Target sequence, a MarR family winged helix-turn-helix transcriptional regulator from Epulopiscium sp. 'N.t. morphotype B': MKDDRSINRYLSQIYRKSIRFLQCKLAEEDVGCGQFTFLEQIFKYEGISQEELSNKLVIDKTTTARAVKKLEDKGYVRREKRINDKRTYGIYVTERAIAEHENIANAFRDLDNVFNDALTVSEKDTLINLLAKICNHSQMK

Starting binder, an 81-residue minibinder: MAERWIRRLEENRDDPERLKQALLDLGEELRRRARETGNPELMEVAWKILRYAYGISKKKVFTPEDAEEVIRAVRELLEGL

Structure prediction before any mutation:
């Protein structure tokens, strides 16, 4: 036996189930499943550049650019030259995004609560530490 | 700084358009500060306040009771900072 229970297999399943959960919760919003995570980070760090967003999410520049463009085309974000560095563009949310923010934030909070309900506080803390250890492993950087 | 903003909101409780503008000004100020400091908690407060402002223009009837509820909610948000 038995690598049926590999860490990678569970991570992949949890990721896919999480995306489906968010799609269900946000079915009436026009945000696509490939854009949820990008928009959440832009809300947290408004003014972030595409390069900074790509690095923060550990997602390649081309995929990031496509997601930002889809959000822009749907009227959720705009790109503007940054006040502090006019040679770069920052990504800013629109009135449409702000109007939908609570529903988006609640969907992410509800997902986090599914994890919290499945685990004790101690188990959650341990899991977070173990996931961080894996993320920070030199071969994963 | 919180007391000044709350006083402005209270002074405009009977004028939905002026109350909306006060909320927009506050929300935009917190939005700017949150960008400057990289503070996501402050940014979330800014989004909530801006949402209140936009909500005023979406109601067909905005009552004094609605205004008091909004002002109370904003006070609570600012006290949490």
């Amino acid at each position: 036996m038995k690598d049926d229970r590999s860490i990678n297999r569970y991570l992949s399943q949890i990721y896919r189930k999480s995306i489906r959960f968010l799609q269900c919760k946000l079915a009436e919003e026009d945000v696509g499943c490939g854009q949820f995570t990008f928009l959440e980070q832009i809300f947290k760090y408004e003014g972030i550049s595409q390069e900074e967003l790509s690095n923060k999410l550990v997602i390649d520049k081309t995929t990031t650019a496509r997601a930002v463009k889809k959000l822009e085309d749907k009227g959720y974000v705009r790109r503007e030259k940054r006040i502090n560095d006019k040679r770069t563009y920052g990504i800013y949310v629109t009135e449409r995004a702000i109007a939908e923010h609570e529903n988006i934030a609640n969907a992410f909070r509800d997902l986090d609560n599914v994890f919290n309900d499945a685990l004790t506080v101690s188990e959650k803390d341990t899991l977070i530490n173990l996931l961080a250890k894996i993320c920070n492993h030199s071969q994963m950087k | 700084m919180a007391e000044r903003w709350i006083r402005r909101l209270e002074e405009n409780r009977d004028d939905p358009e002026r109350l909306k503008q006060a909320l927009l000004d506050l929300g935009e100020e917190l939005r700017r500060r949150a960008r400057e400091t990289g503070n996501p908690e402050l940014m979330e407060v800014a989004w909530k306040i801006l949402r209140y402002a936009y909500g005023i223009s979406k109601k067909k009837v905005f009552t004094p009771e609605d205004a008091e509820e909004v002002i109370r909610a904003v006070r609570e948000l600012l006290e949490g900072l």

The site comprised the target's helical residues Phe43, Lys44, Glu95, Ile98, Ala99, His101, Glu102 and Ala105, strand residues Arg78, Tyr92 and Val93, and loop residues Tyr45 and Glu46. The binder faced it with helices 2 and 3. All structures and outcomes here were computed, and none was measured in an assay. Each round was compared with the working design, the best one up to that point.

Round 1 combined Arg35→His in helix 2 with Met43→His in helix 3 and was predicted to be strongly deleterious. Both original residues had rested against the target's Glu46, with Arg35 also forming a salt bridge to it and contacting Tyr92. The variant could not be docked reliably, perhaps because a short, mostly neutral histidine is a poor partner for that carboxylate.

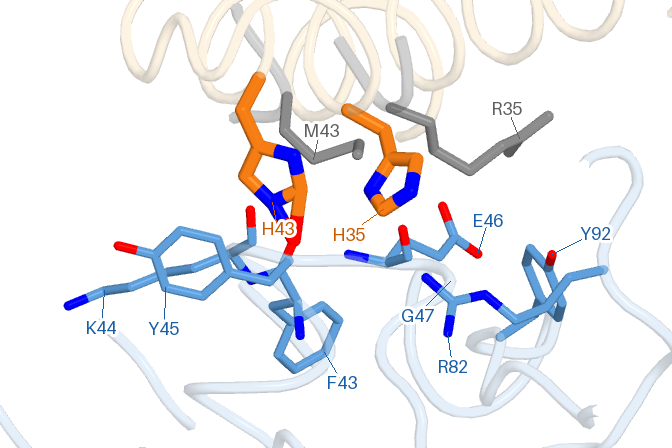
Met43→His and Arg35→His near target Glu46 and Tyr92, with old side chains gray, new ones orange and target residues blue. In every panel, a dashed line is a polar contact in that particular model; the discussion ignores those that don't recur across predictions.

In round 2, Arg8→Tyr, Trp47→Tyr and Tyr54→Ile together ranked lower. Like tryptophan, Tyr47 hydrogen-bonded to the backbone of target Phe43 and lay against Phe43, Val93, Ile98 and His101, but it no longer reached Glu46. Ile54 kept the contacts with target Glu95 and Ile98, and position 8 lay outside the interface. The smaller ring at 47 may have been responsible.

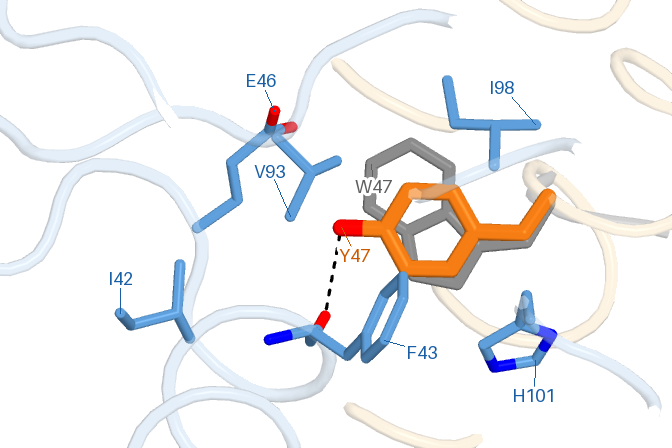
Trp47→Tyr among target Phe43, Glu46, Val93, Ile98 and His101.

Arg8→Tyr alone, in round 3, was predicted to be neutral. Neither side chain at this helix 1 position engaged the target, suggesting that the previous loss came from the helix 3 substitutions.

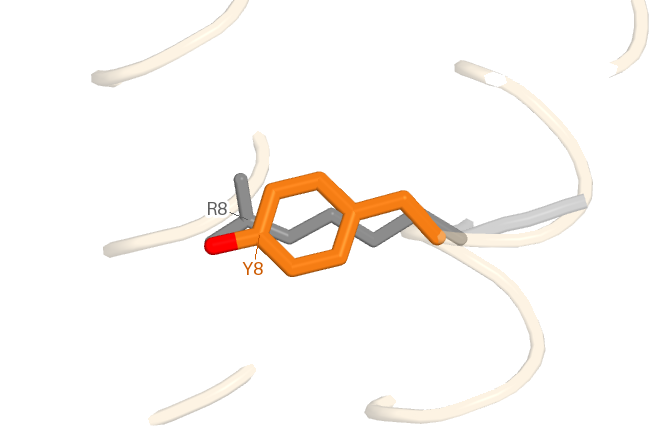
Arg8→Tyr, with no target residue close enough to draw.

With Pro40→Ile, Glu44→Gln and Tyr54→Trp in round 4, the modelled interface deteriorated sharply. Pro40 had sat against target Lys44 and Tyr45, Glu44 had grazed His101, and Tyr54 had covered Glu95 and Ile98. No dependable binding geometry emerged, so the loss could not be traced to one substitution.

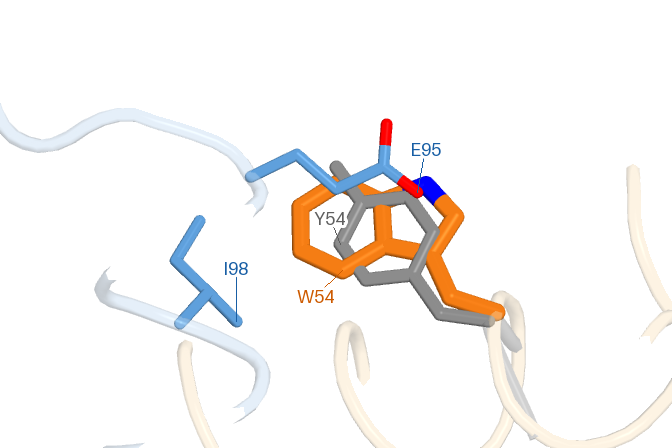
Tyr54→Trp by target Glu95 and Ile98, with the variant laid onto the earlier pose.

Round 5 introduced Arg31→Met, Glu44→Ile and Arg51→Phe, a set computed to be highly unfavorable. Arg31 in helix 2 had made a salt bridge to target Glu46 and a hydrogen bond to the Val93 backbone, despite the nearby positive charge of Arg78. Arg51 had paired with target Glu102. Hydrophobic side chains can supply none of these bonds, and the binder's placement became uncertain.

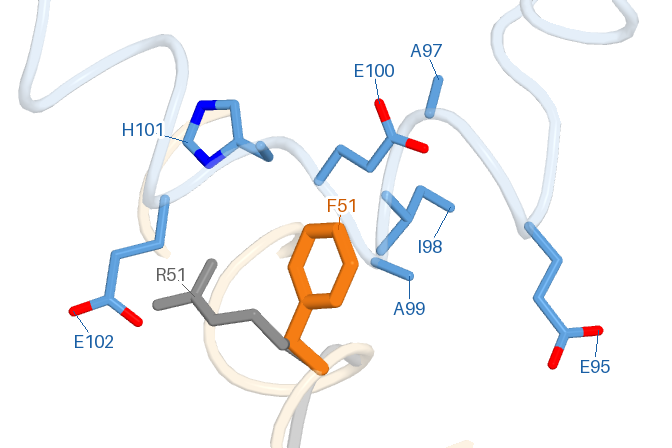
Arg51→Phe near target Ile98 and Glu102, with the variant laid onto the earlier pose.

Arg8→Tyr with Leu9→Ala left the ranking essentially unchanged in round 6. Both helix 1 positions stayed clear of the target, and the starting sequence remained the working design.

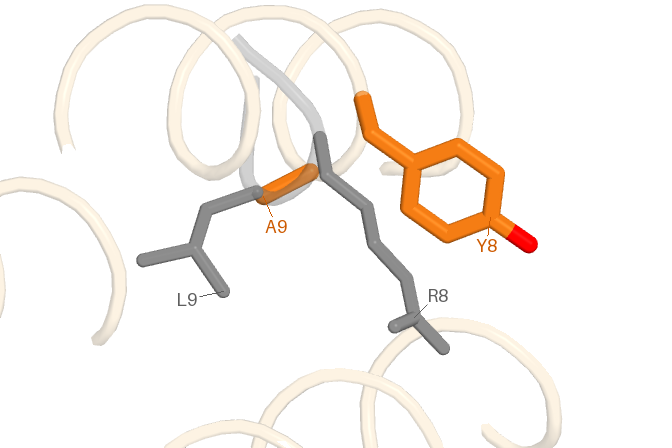
Arg8→Tyr and Leu9→Ala, with no target residue within drawing range.

In round 7, Arg31→Met, Gly38→Glu and Arg51→Ser were predicted to destabilize the complex severely. Both arginine salt bridges were again removed, while the loop residue Gly38, which had brushed target Tyr45, acquired a charge. The model found no convincing arrangement for the two chains.

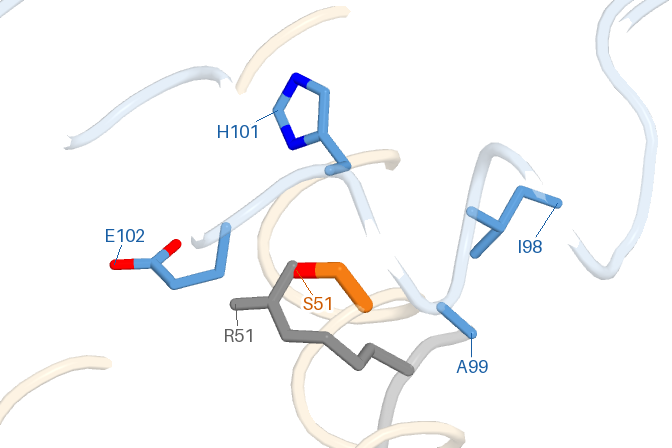
Arg51→Ser near target Ile98, Ala99, His101 and Glu102.

Round 8 brought Glu44→Asp, Arg51→Gly and Tyr54→Ile, and the modelled interface improved. The shorter Asp44 hydrogen-bonded to target His101, and Ile54 still lay against Glu95 and Ile98. Gly51 gave up the Glu102 salt bridge and only skimmed Ile98. Elsewhere, binder Arg35 lost touch with Tyr92 and binder Lys48 approached the like-charged Arg109.

All three substitutions entered the working design. Since Arg51 was dispensable here, the loss of Arg31 became the stronger suspect in rounds 5 and 7.

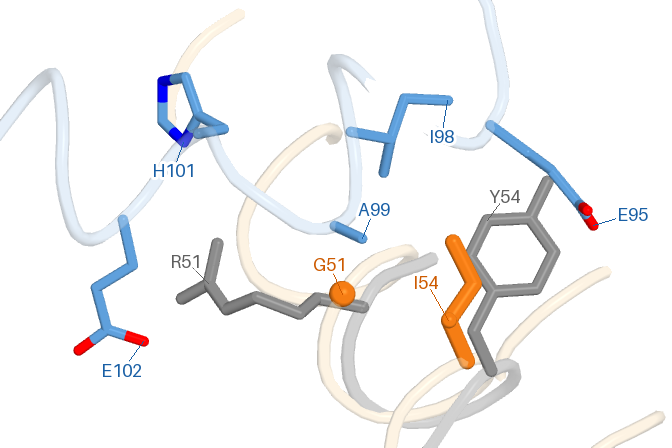
Tyr54→Ile and Arg51→Gly beside target Glu95, Ile98 and Glu102.

Leu50→Val and Ile54→Val, paired in round 9, ranked far lower. Val50 scarcely reached target Ile98, which leucine had pressed against, and Val54 met Ile98 and Ala99 but left Glu95. The binder shifted, costing Arg31 its hydrogen bond to target Val93 and Pro40 its contact with Lys44. The shorter side chains probably could not cover Ile98 from the original position.

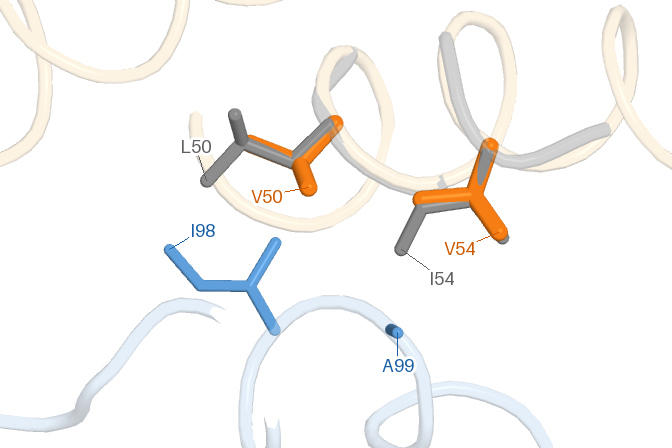
Ile54→Val and Leu50→Val near target Ile98 and Ala99, with the old binder laid onto the new pose.

For round 10, Gly38→Tyr, Pro40→Tyr and Trp47→Asn were computed to be very unfavorable. Two bulky rings replaced compact residues beside target Tyr45, and a small amide replaced the indole facing Phe43, Val93 and Ile98. Crowding or lost hydrophobic contact were both plausible causes, but the predicted complex was too uncertain to distinguish them.

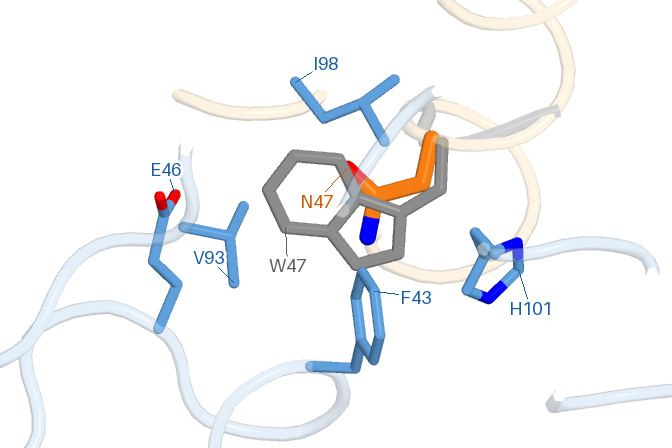
Trp47→Asn near target Phe43, Val93 and Ile98, with the variant laid onto the earlier pose.

Round 11 joined Trp47→Tyr to Gly51→Arg and ranked much lower. Position 47 lost its indole, and a long side chain returned near target Ile98 and Glu102. No reliable binding mode resulted. Tyr47 and Arg51 had coexisted in a docked complex in round 2, so the known contacts did not explain the size of this loss.

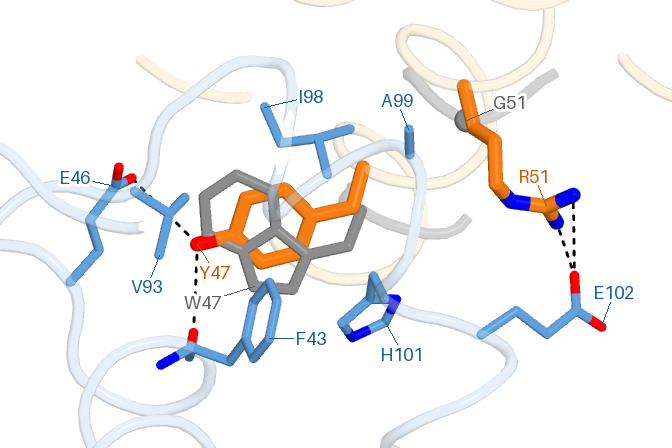
Trp47→Tyr and Gly51→Arg facing target Phe43, Ile98, His101 and Glu102.

Leu24→Lys and Trp47→Leu, in round 12, were predicted to be beneficial. Leu47 retained contact with target Phe43, Ile98 and His101, while giving up Glu46, Val93 and the backbone hydrogen bond. Binder Arg35 returned to Tyr92, and Lys24 in helix 2 stayed off the target. Both were carried forward. Their effects were not separated, but position 47 evidently needed neither a ring nor a hydrogen bond donor.

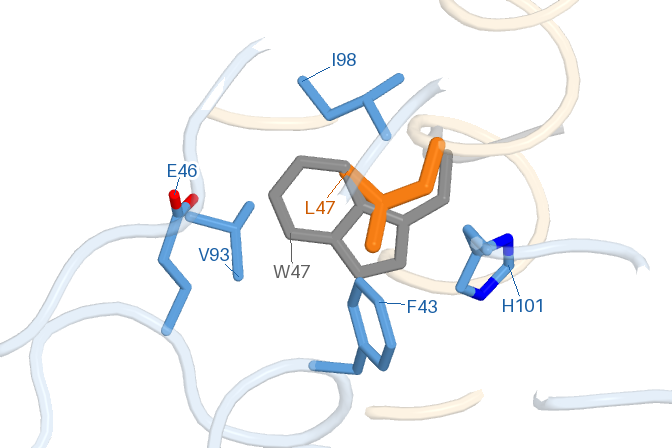
Trp47→Leu among target Phe43, Val93, Ile98 and His101.

Round 13 added Tyr52→Lys and Val70→Ile, which were predicted to stabilize the complex. Lys52 came into slight contact with target Glu102, which tyrosine had not reached, and binder Lys48 settled against the same residue. Ile70 in helix 4 lay away from the target. Positive charge near the glutamate may have helped, although no salt bridge appeared. The pair joined the working design.

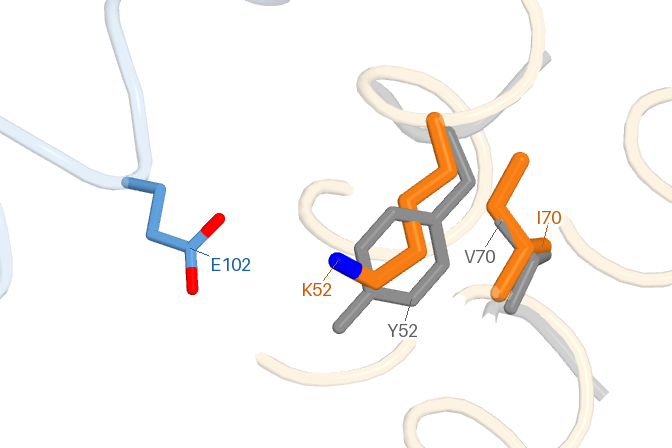
Tyr52→Lys and Val70→Ile, with target Glu102.

The modelled interface deteriorated greatly with Pro40→Trp in round 14. Tryptophan touched target Lys44 and Tyr45 just as proline had, so the contacts offered no explanation. Proline often suits the beginning of a helix, and may have helped shape this end of helix 3.

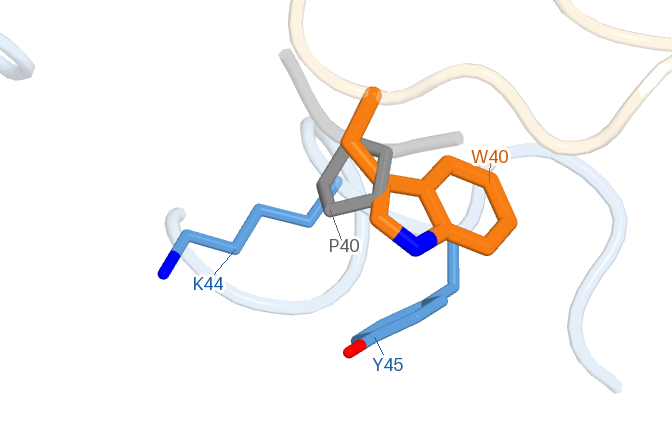
Pro40→Trp against target Lys44 and Tyr45.

In round 15, Arg35→Ala was computed to be unfavorable. Alanine lost the salt bridge to target Glu46 and the contact with Tyr92, leaving no lasting interaction. This single substitution supported a role for the arginine's reach and charge, in line with round 1.

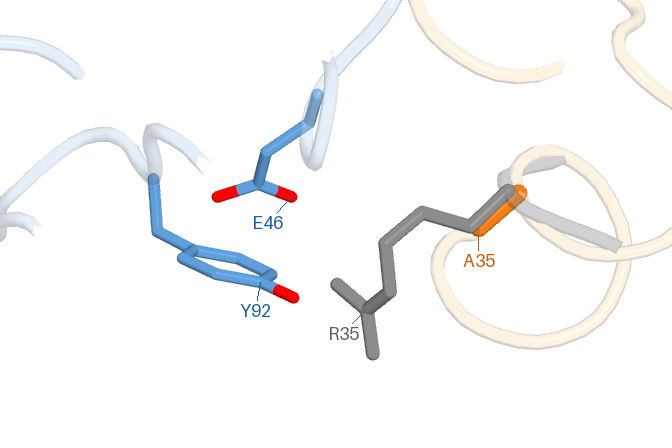
Arg35→Ala opposite target Glu46 and Tyr92.

Leu42→Ile and Asp44→Glu were predicted to be deleterious in round 16. Position 42 did not touch the target in either form. Glu44 lost the hydrogen bond to target His101, and binder Lys48 left Glu102. Together with round 8, this suggested that aspartate's length better suited the histidine, though position 44 was never changed alone.

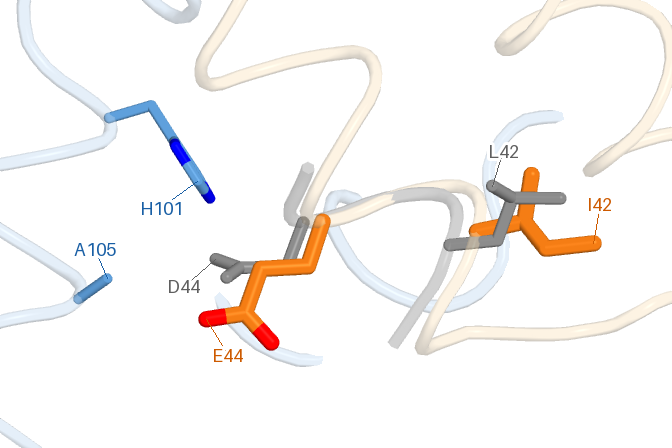
Asp44→Glu and Leu42→Ile near target His101 and Ala105.

Round 17 tested Ala34→Gly, which ranked higher and was kept. Neither residue at this helix 2 position made a persistent target contact, so the contacts did not account for the gain. Removing the methyl group may have subtly altered how the binder's helices sat together.

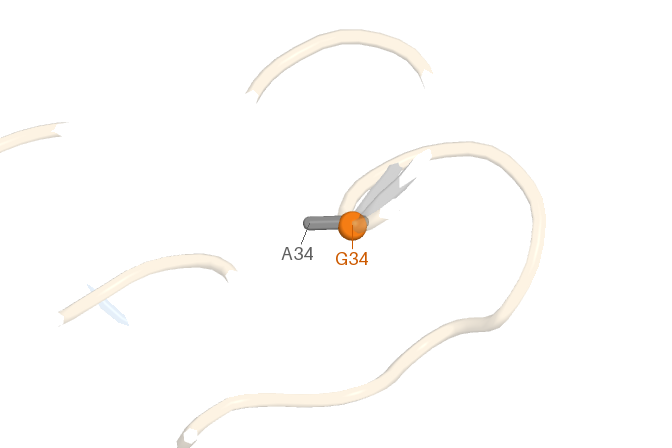
Ala34→Gly, with no target residue near enough to show.

In round 18, Ile54→Asn was predicted to destabilize the complex. Asparagine gained a hydrogen bond to target Glu95 but surrendered isoleucine's packing against Glu95, Ile98 and Ala99. The polar bond apparently did not repay the loss of hydrophobic cover.

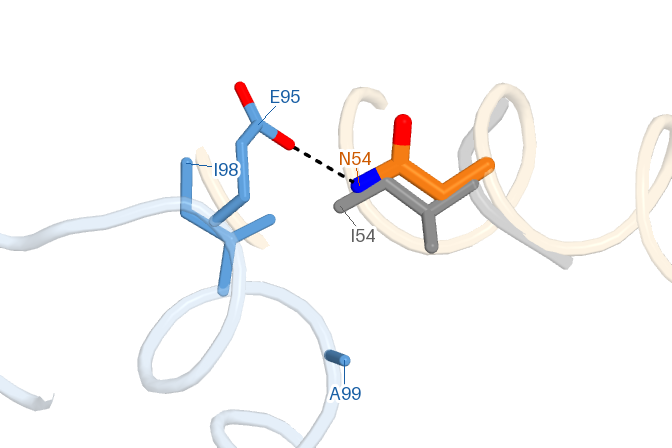
Ile54→Asn beside target Glu95, Ile98 and Ala99.

The best design overall came from round 17. It carried Leu24→Lys, Ala34→Gly, Glu44→Asp, Trp47→Leu, Arg51→Gly, Tyr52→Lys, Tyr54→Ile and Val70→Ile, ranked far above the start, and had a confidently predicted interface.

Final binder: MAERWIRRLEENRDDPERLKQALKDLGEELRRRGRETGNPELMDVALKILGKAIGISKKKVFTPEDAEEIIRAVRELLEGL

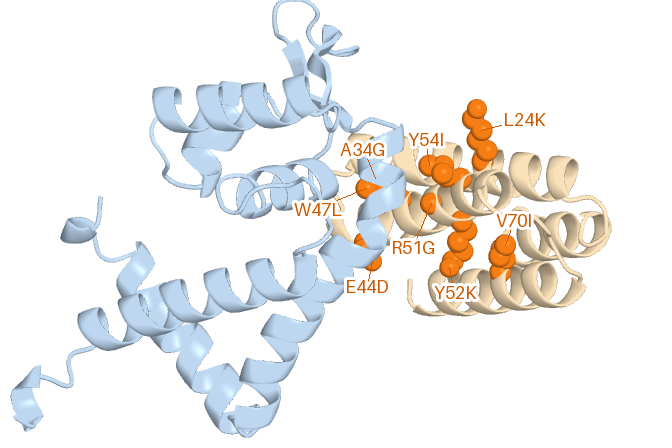
The whole final complex, with the target pale blue, the binder pale orange and side chains that differ from the start as orange spheres.

Overall, the predictions favored a binder that met target Glu46 with long, positive side chains, Arg31 and Arg35, with Met43 alongside and Arg31 also bonding to the Val93 backbone. Around target Ile98 they favored medium-sized aliphatic residues: Leu47 toward Phe43 and His101, Leu50 on Ile98 itself, and Ile54 extending to Glu95 and Ala99. Proline suited position 40 beside target Lys44 and Tyr45, and a short acid at 44 suited His101. Lysines at 48 and 52 lay near target Glu102, with no arginine required at 51.

The changes to avoid, according to the predictions, were removing the helix 2 arginines, replacing Pro40 with a bulky residue, shortening positions 50 and 54 together, and putting a small polar residue at 54. Of these, only Arg35→Ala, Pro40→Trp and Ile54→Asn were tested singly, and the rest was inferred from combined substitutions.